Engineer: The target is a DUF5004 domain-containing protein from Pedobacter.

Target sequence: MKKLKYIIFLLVVLSAAACKKDQLKDIGEPRKVVNAMKGNWTLNSVIQVDEYAKDKLFPFTAVDLTGLYPYRETKLTLNTTEDNKPATFNISFGNSPKFLKTTQGNWTVDNYDTPQTMTLTNGTTTDQISLGKYGLLDQGELLLSVKKYQVGSDGKKTLVLSNNYYFKKAN

Starting minibinder: GKRVLVRVFVPIEDNEYKAKKVTLSEGESKVVDSEGVKLKLTFKDDKLFVKDLKTGLKAEHPPGILYPLSQDVYVSAELLDN

A model of the two together, with the target as the first chain:
């Protein structure tokens, strides 16, 4: 009888430890998306989207610019701190068109858990970039989207174009 | 006959543009020269022909999508119904 009581108690303790493992896994992955953005990236493709035509549900709302210029010479490095906060960045364009004002400095995001925008800063100069869906980051793909706006006579801004820069993780 | 509405986006400042609207009838050519953008537009045989007069780059296709000229020169075209 005493040995059975100890076996039952041991089984209860093991069950509690399993529940704590699940909690610790959730707590132990802060800034998963920021960590996935970290690294060396090579620009692989450039897609220009007509956001006006897309909003009107026209067919054929995007064009591929990748072959017009040596875009694959563009290299991006995103660094983090040891606790996966955004830190420094560098980008070089080679002989391809520049699409950012900054080439080095610091990067920040609007939200560490669910980043939707990235800001690149070098002194007083900034670039604002929209981020794509996170599902491709685990597969080594990063989307940087540069939004373009038409300014109306009343000063209202309307999204009309997106230049979508698809980066692949470098080795 | 058929007409096309062309939107040529010319820069105001970083990532901000104003649209220059140009209507072309069949056989008509027009030049847009504004804010460092200089294009020759020709509408013929249901195609819009776009030539960047600064670079010599060309694109042509029926209206309905962007013209693949560059990341910095934006042209869209829409066929107008009669």
């Amino acid at each position: 009888m005493k040995k059975l009581k100890y076996i039952i108690f041991l089984l209860v303790v093991l069950s509690a430890a399993a529940c704590k493992k699940d909690q610790l896994k959730d707590i132990g992955e802060p800034r998963k998306v920021v960590n996935a953005m970290k690294g060396n990236w090579t620009l692989n493709s450039v897609i220009q989207v007509d956001e006006y035509a897309k909003d009107k549900l026209f067919p054929f709302t995007a064009v591929d610019l990748t072959g017009l210029y040596p875009y694959r010479e563009t290299k991006l490095t995103l660094n983090t701190t040891e606790d996966n906060k955004p830190a420094t960045f560098n980008i070089s364009f080679g002989n391809s068109p520049k699409f950012l004002k900054t080439t080095q400095g610091n990067w920040t995001v609007d939200n560490y858990d669910t980043p939707q925008t990235m800001t690149l800063t070098n002194g007083t100069t900034t670039d604002q970039i929209s981020l794509g869906k996170y599902g491709l980051l685990d597969q080594g793909e990063l989307l940087l989207s540069v939004k373009k706006y038409q300014v109306g006579s009343d000063g209202k801004k309307t999204l009309v174009l997106s230049n979508n820069y698809y980066f692949k993780k470098a080795n | 006959g058929k007409r096309v509405l062309v939107r040529v986006f010319v820069p105001i400042e970083d990532n901000e543009y104003k649209a220059k609207k140009v209507t072309l009838s069949e056989g008509e050519s027009k030049v847009v020269d504004s804010e460092g953008v200089k294009l020759k537009l020709t509408f013929k045989d249901d195609k819009l022909f776009v030539k960047d007069l600064k670079t010599g780059l060309k694109a042509e296709h029926p209206p309905g999508i962007l013209y693949p000229l560059s990341q910095d020169v934006y042209v869209s075209a829409e066929l107008l119904d009669n």

Analyst: All structures and binding effects here are computed, not measured.

Engineer: Binder Y17 packs against target K148 and pairs backbones with Y149 and V151; binder P68 rests on target V63. Will Y17->F + P68->W bind worse?

Analyst: Yes, far worse, by prediction. F17 keeps those contacts, but W68 leaves V63, and neighbouring binder residues S70 and Q71 lose hydrogen bonds. The bulky indole may disturb that loop.

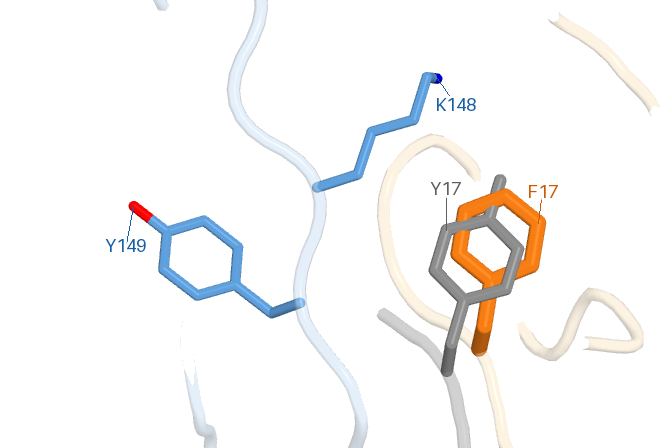
Y17->F beside target K148 and Y149, with the old side chain gray, the new orange and the target blue. These views use one predicted model apiece and draw its polar contacts as dashes; the text goes by what most predictions agree on, which may be fewer bonds.

Engineer: Binder F9 touches target Q150 and V160, while binder Y74 packs on target Q48, K148 and L161 and hydrogen-bonds to K148 and N163. Will F9->V + Y17->N + Y74->W engage more strongly?

Analyst: No, much less strongly in the prediction. V9 loses contact, N17 pairs only with target Y149, and W74 keeps some packing but neither hydrogen bond. Weaker strand pairing may contribute.

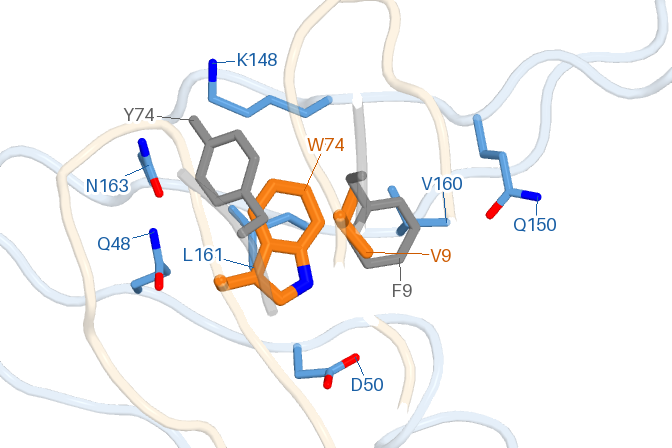
Y74->W and F9->V near target K148, Q150, V160 and L161.

Engineer: Binder N15 hydrogen-bonds to target K148 and pairs with Y149; binder A19 grazes target Q150. Does N15->Y + A19->H + Y74->Q change the hold?

Analyst: Yes, the predicted hold is far weaker, with no reliable placement on the target. Replacing both side chains that hydrogen-bond to target K148 could be responsible.

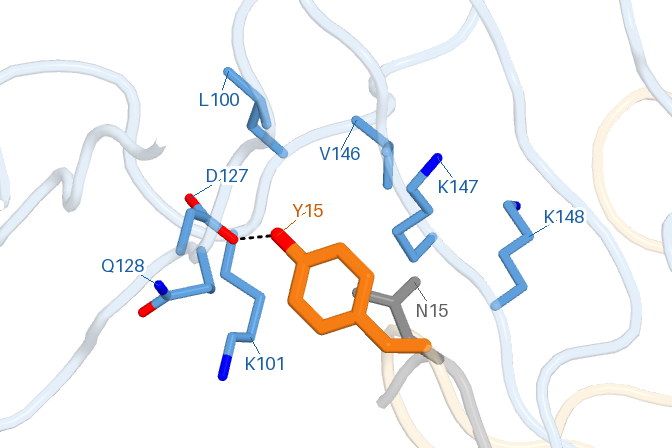
N15->Y near target K101, V146 and K148.

Engineer: Binder I12 and E16 both touch target V151, and E16 forms a salt bridge with target K157. With F9->Y + I12->A + E16->L, does binding go down?

Analyst: Yes, predicted binding drops steeply, and no dependable complex emerges. Alanine has less reach and leucine no charge, but their effects can't be separated.

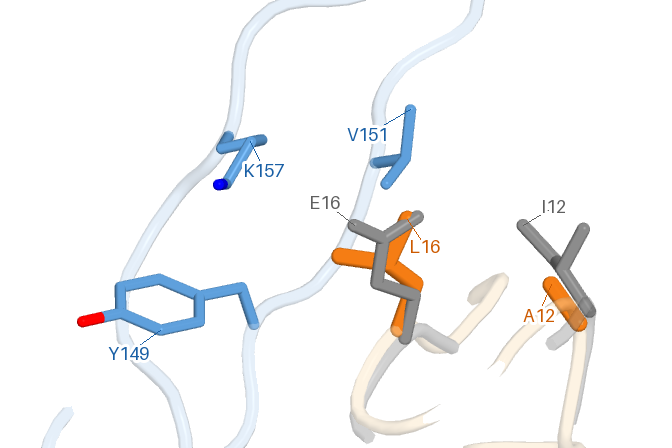
E16->L and I12->A near target V151 and K157.

Engineer: Binder loop residue L66 lies against target Q48, D50 and L161. Is F9->Y + L66->R + Y74->L favourable?

Analyst: No, it is predicted to be unfavourable. R66 gains a salt bridge to target D50, but Y9 touches only Q150 and L74 only L161. The charge pair apparently can't repay the lost packing and hydrogen bonds.

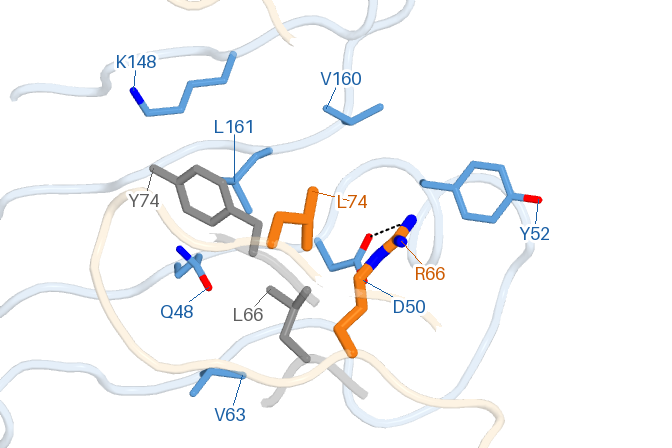
L66->R and Y74->L near target D50, Y52 and L161.

Engineer: Binder I12 and Y17 both meet target V151. Is I12->L + Y17->I going to bind worse?

Analyst: Yes, the computed result is far worse. I17 adds packing on target Q150 and V160, yet both positions let go of V151, and binder E16 loses its salt bridge. The paired strands probably fray.

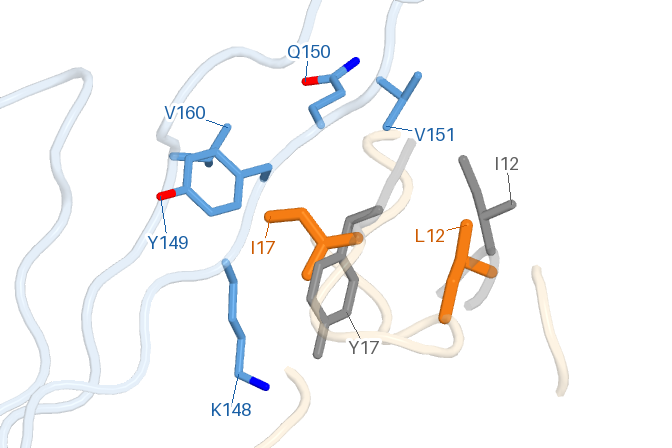
Y17->I and I12->L near target K148, Q150 and V151.

Engineer: Binder L69 only brushes target L68 and Y69. Will E16->Q + A19->M + L69->W, which also alters the K157 salt bridge partner, engage more strongly?

Analyst: No, far less strongly, as modelled. Q16 still packs on target V151 and K157 without the bridge, and M19 reaches Q150. W69 gains nothing, while binder S70 and Q71 lose hydrogen bonds, suggesting a disturbed loop.

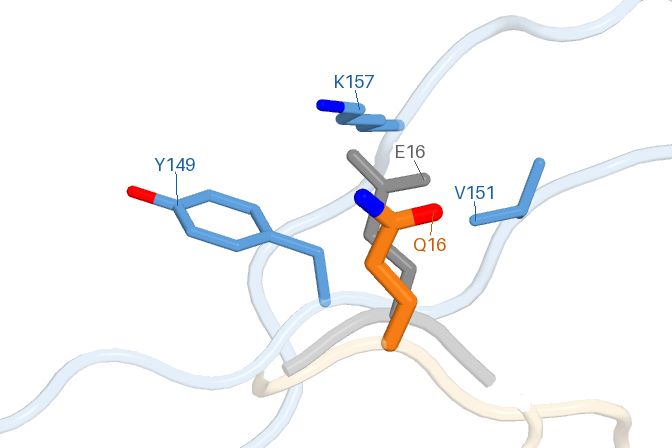
E16->Q beside target V151 and K157.

Engineer: Binder Q71 hydrogen-bonds to target Y71, Y165, K98 and N163. Does Y17->E + Q71->N hold on any differently?

Analyst: Yes, it is expected to lose much of its hold, and its position is uncertain. Asparagine may be too short for that network, though the ring beside target K148 goes too.

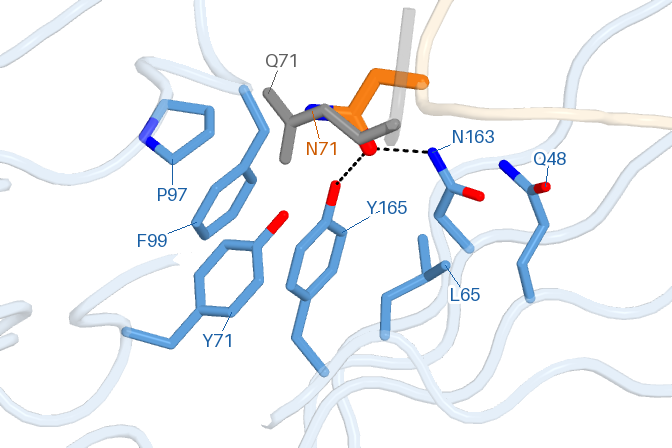
Q71->N near target Y71, P97, N163 and Y165.

Engineer: Binder K18 skims target V151, and binder L57 skims target Y69. If I introduce E16->I + K18->R + L57->N, does binding fall?

Analyst: Yes, sharply, the prediction says. I16 keeps its packing without the salt bridge, R18 adds nothing, and N57 loses contact. Binder L66 and S70 also release target Q48, so the damage may run through their loop.

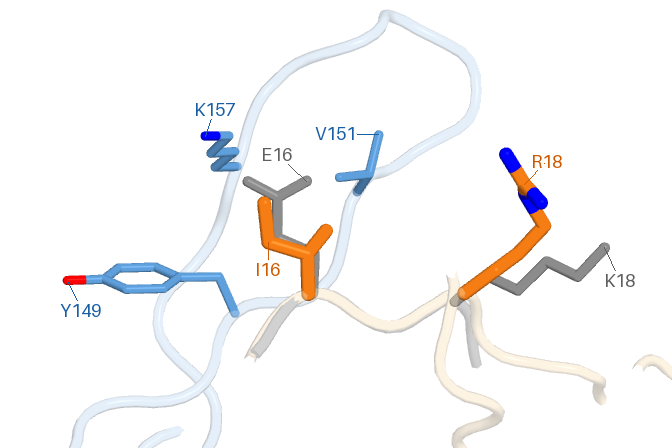
E16->I and K18->R near target V151 and K157.

Engineer: The working design is still the original, with F9 on target Q150 and V160, and E16 on target V151 and K157. Is F9->G + E16->Q a favourable change?

Analyst: Yes, it is predicted to be favourable and becomes the working design. G9 makes no steady contact and Q16 keeps only V151. Elsewhere, binder D72 gains a salt bridge to target K148, A19 packs on target Q150, and L69's backbone bonds to target Y69, though L66 and Y74 shed some packing. Removing the ring may let the binder resettle, but neither mutation is tested alone.

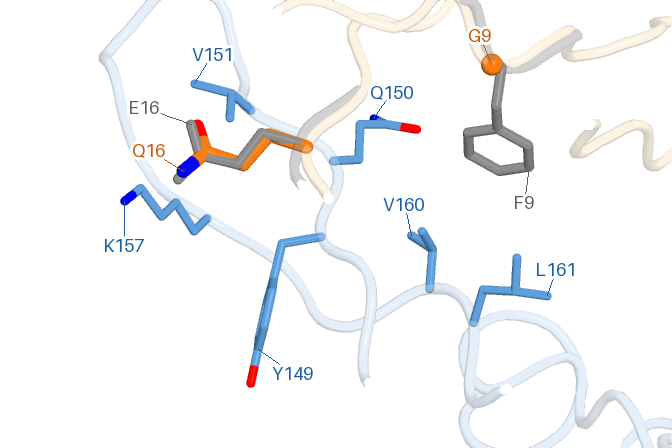
E16->Q and F9->G near target Q150, V151, K157 and V160.

Engineer: Binder R7 packs on target Y52, N15 bonds to target K148, and L69 has its new backbone bond. Will R7->M + N15->D + L69->D bind worse?

Analyst: Yes, much worse in the model, which finds no convincing arrangement. Aspartate might seem suited to a lysine, but any such benefit fails to rescue this combination.

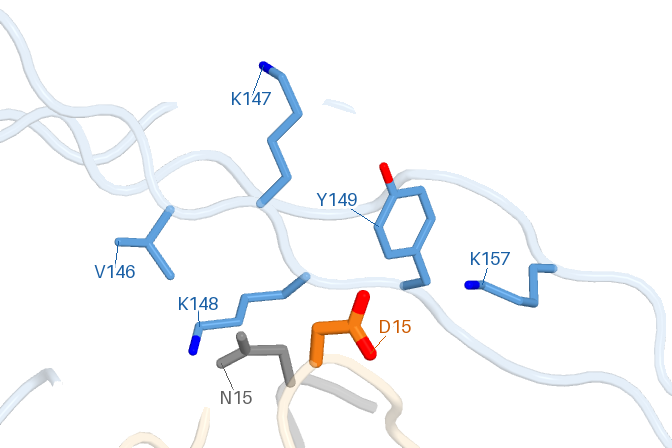
N15->D near target K148 and Y149.

Engineer: Will R7->T + P68->R + L69->Y, at the contacts with target Y52, V63 and Y69, give stronger engagement?

Analyst: No, predicted engagement is far weaker, without a trustworthy bound structure. Proline restricts the backbone, so losing it may loosen the binder's loop.

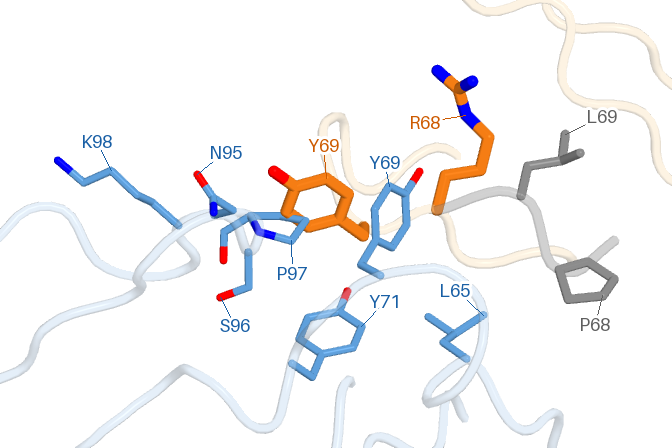
P68->R and L69->Y, laid onto the earlier design's pose, near target L65, Y69 and Y71.

Engineer: Binder L69 bonds to target Y69, and binder Q71 to target Y71 and Y165. Does L69->H + Q71->D alter the hold?

Analyst: Yes, the modelled hold weakens greatly and the binder shifts. H69 loses contact and D71 only grazes its neighbours. Like asparagine, aspartate probably lacks glutamine's reach.

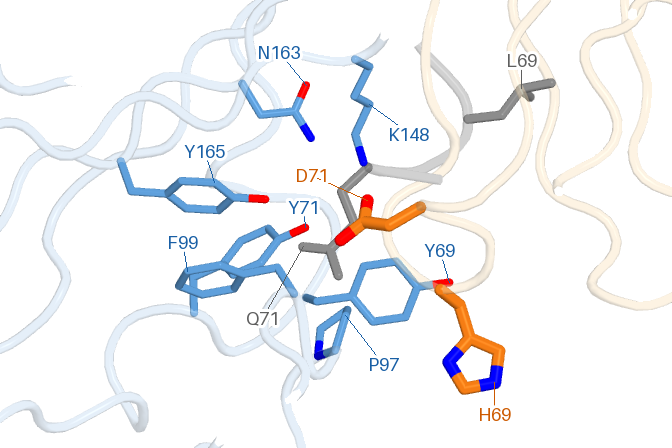
Q71->D and L69->H near target Y69, Y71 and Y165.

Engineer: Binder G64 is just within reach of target F58, and binder Y74 now packs on target V160 and L161. Does G64->H + Y74->H lower binding?

Analyst: Yes, computed binding drops a long way. H64 packs on F58 and H74 hydrogen-bonds to target D50, but binder I12 and Y17 lose their links to target V151. The new contacts seem to come at the paired strand's expense.

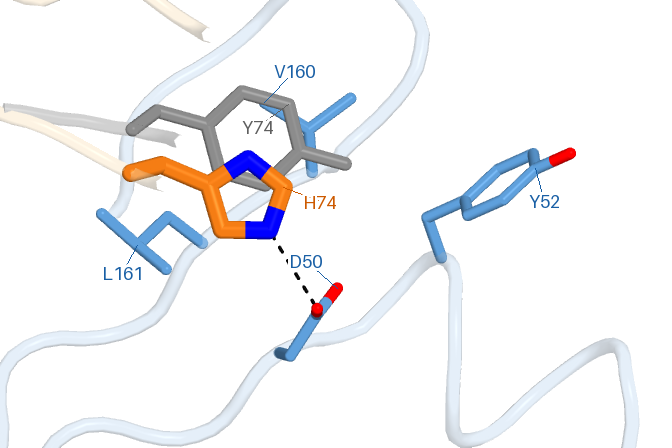
Y74->H near target D50, V160 and L161.

Engineer: Binder L57 now packs on target Y69, and L66 on target Q48, D50 and V63. Is L57->D + L66->K favourable?

Analyst: No, the prediction is strongly unfavourable, with no credible docking. Both mutations put charge where leucine packed, which likely carries a desolvation cost.

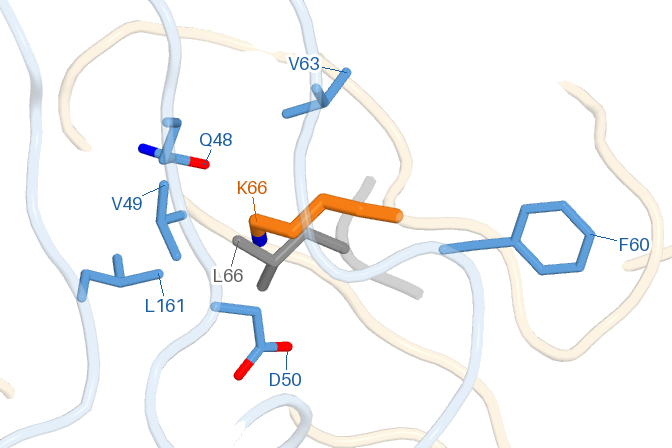
L66->K near target Q48, D50, V63 and L161.

Engineer: Binder I65 touches target F60; binder S70 packs on target Y69 and bonds through its backbone to Q48. Would I65->S + S70->V bind worse?

Analyst: Yes, worse, as predicted. S65 touches target F58 instead, and V70 keeps Y69 while the Q48 bond passes to binder Q71. The loop may fit less well.

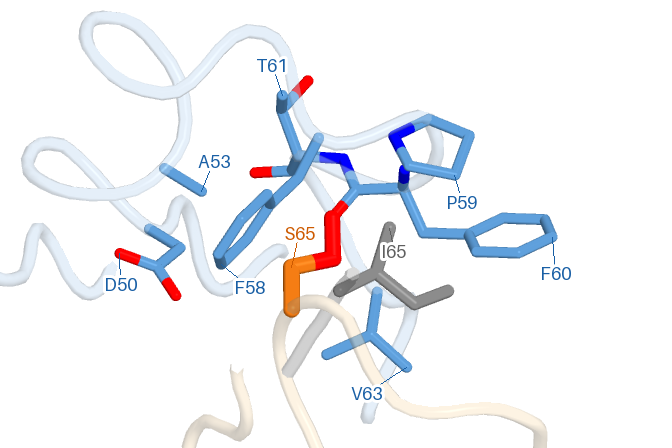
I65->S near target F58, F60 and T61.

Engineer: Binder V73 hardly meets target Q48, and Y74 covers target V160 and L161. Will V73->N + Y74->M engage more strongly?

Analyst: No, it is expected to engage far less strongly. Both positions keep their contacts, and binder Y17 even gains a hydrogen bond to target K148, so the contacts don't explain this.

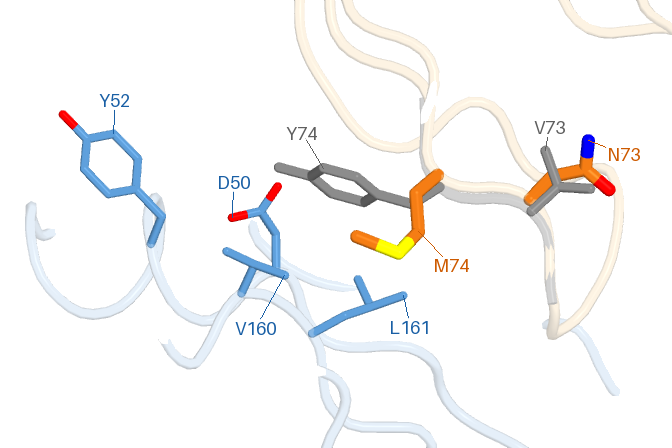
Y74->M and V73->N near target D50, V160 and L161.

Engineer: Binder D14 forms a salt bridge with target K101, Q16 touches target V151, and S76 grazes target D50. Does D14->E + Q16->E + S76->T hold on differently?

Analyst: Yes, it is predicted to hold on better, and all three mutations are kept. E14 retains its bridge, though near target D127's like charge; E16 restores the K157 bridge; T76 makes no steady contact. Binder I65 and L66 gain packing on target T61 and L161. The restored charge pair plausibly helps, but isn't isolated.

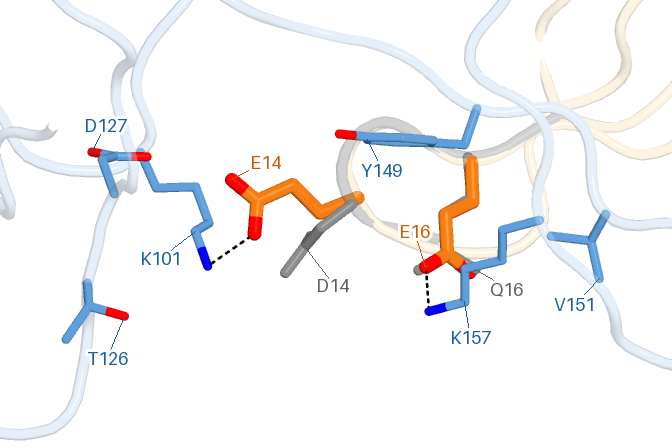
Q16->E and D14->E near target K101, D127 and K157.

Engineer: Which design is best overall?

Analyst: That one, carrying F9->G + D14->E + S76->T relative to the start. Its predicted binding is far better, with a confidently modelled interface.

Final sequence: GKRVLVRVGVPIEENEYKAKKVTLSEGESKVVDSEGVKLKLTFKDDKLFVKDLKTGLKAEHPPGILYPLSQDVYVTAELLDN

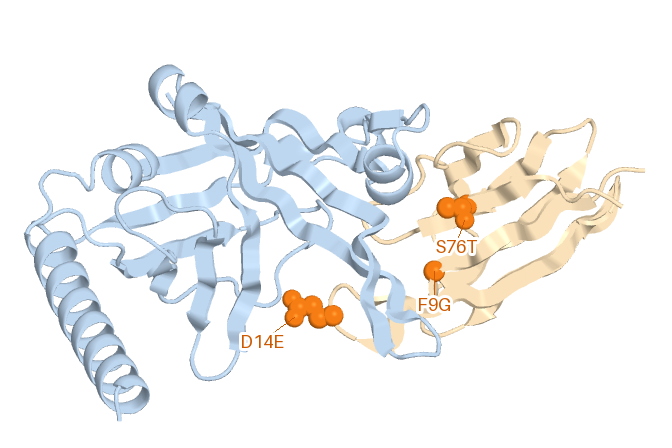
The final complex, target pale blue and binder pale orange, with side chains that differ from the start as orange spheres.

Engineer: What does this target want from a binder?

Analyst: The predictions favour two anchors. One is backbone pairing of binder N15 and Y17 with target Y149 and V151, supported by I12's hydrophobic packing. Acidic side chains at binder 14, 16 and 72 meet target K101, K157 and K148, although the bridge from 16 is not indispensable.

The other is the binder's loop and its neighbours: leucines at 57 and 66 for packing, proline at 68 against target V63, backbone bonds from L69 and S70, and a long, neutral Q71 reaching target Y71 and Y165. Binder Y74 covers target V160 and L161, while position 9 needs no side chain.

Since mutations always come in groups, the cautions are tentative. The predictions disfavour bulky rings at 68 or 69, charges at 57 or 66, shortening Q71, replacing Y17 or Y74, and adding contacts that cost the strand pairing.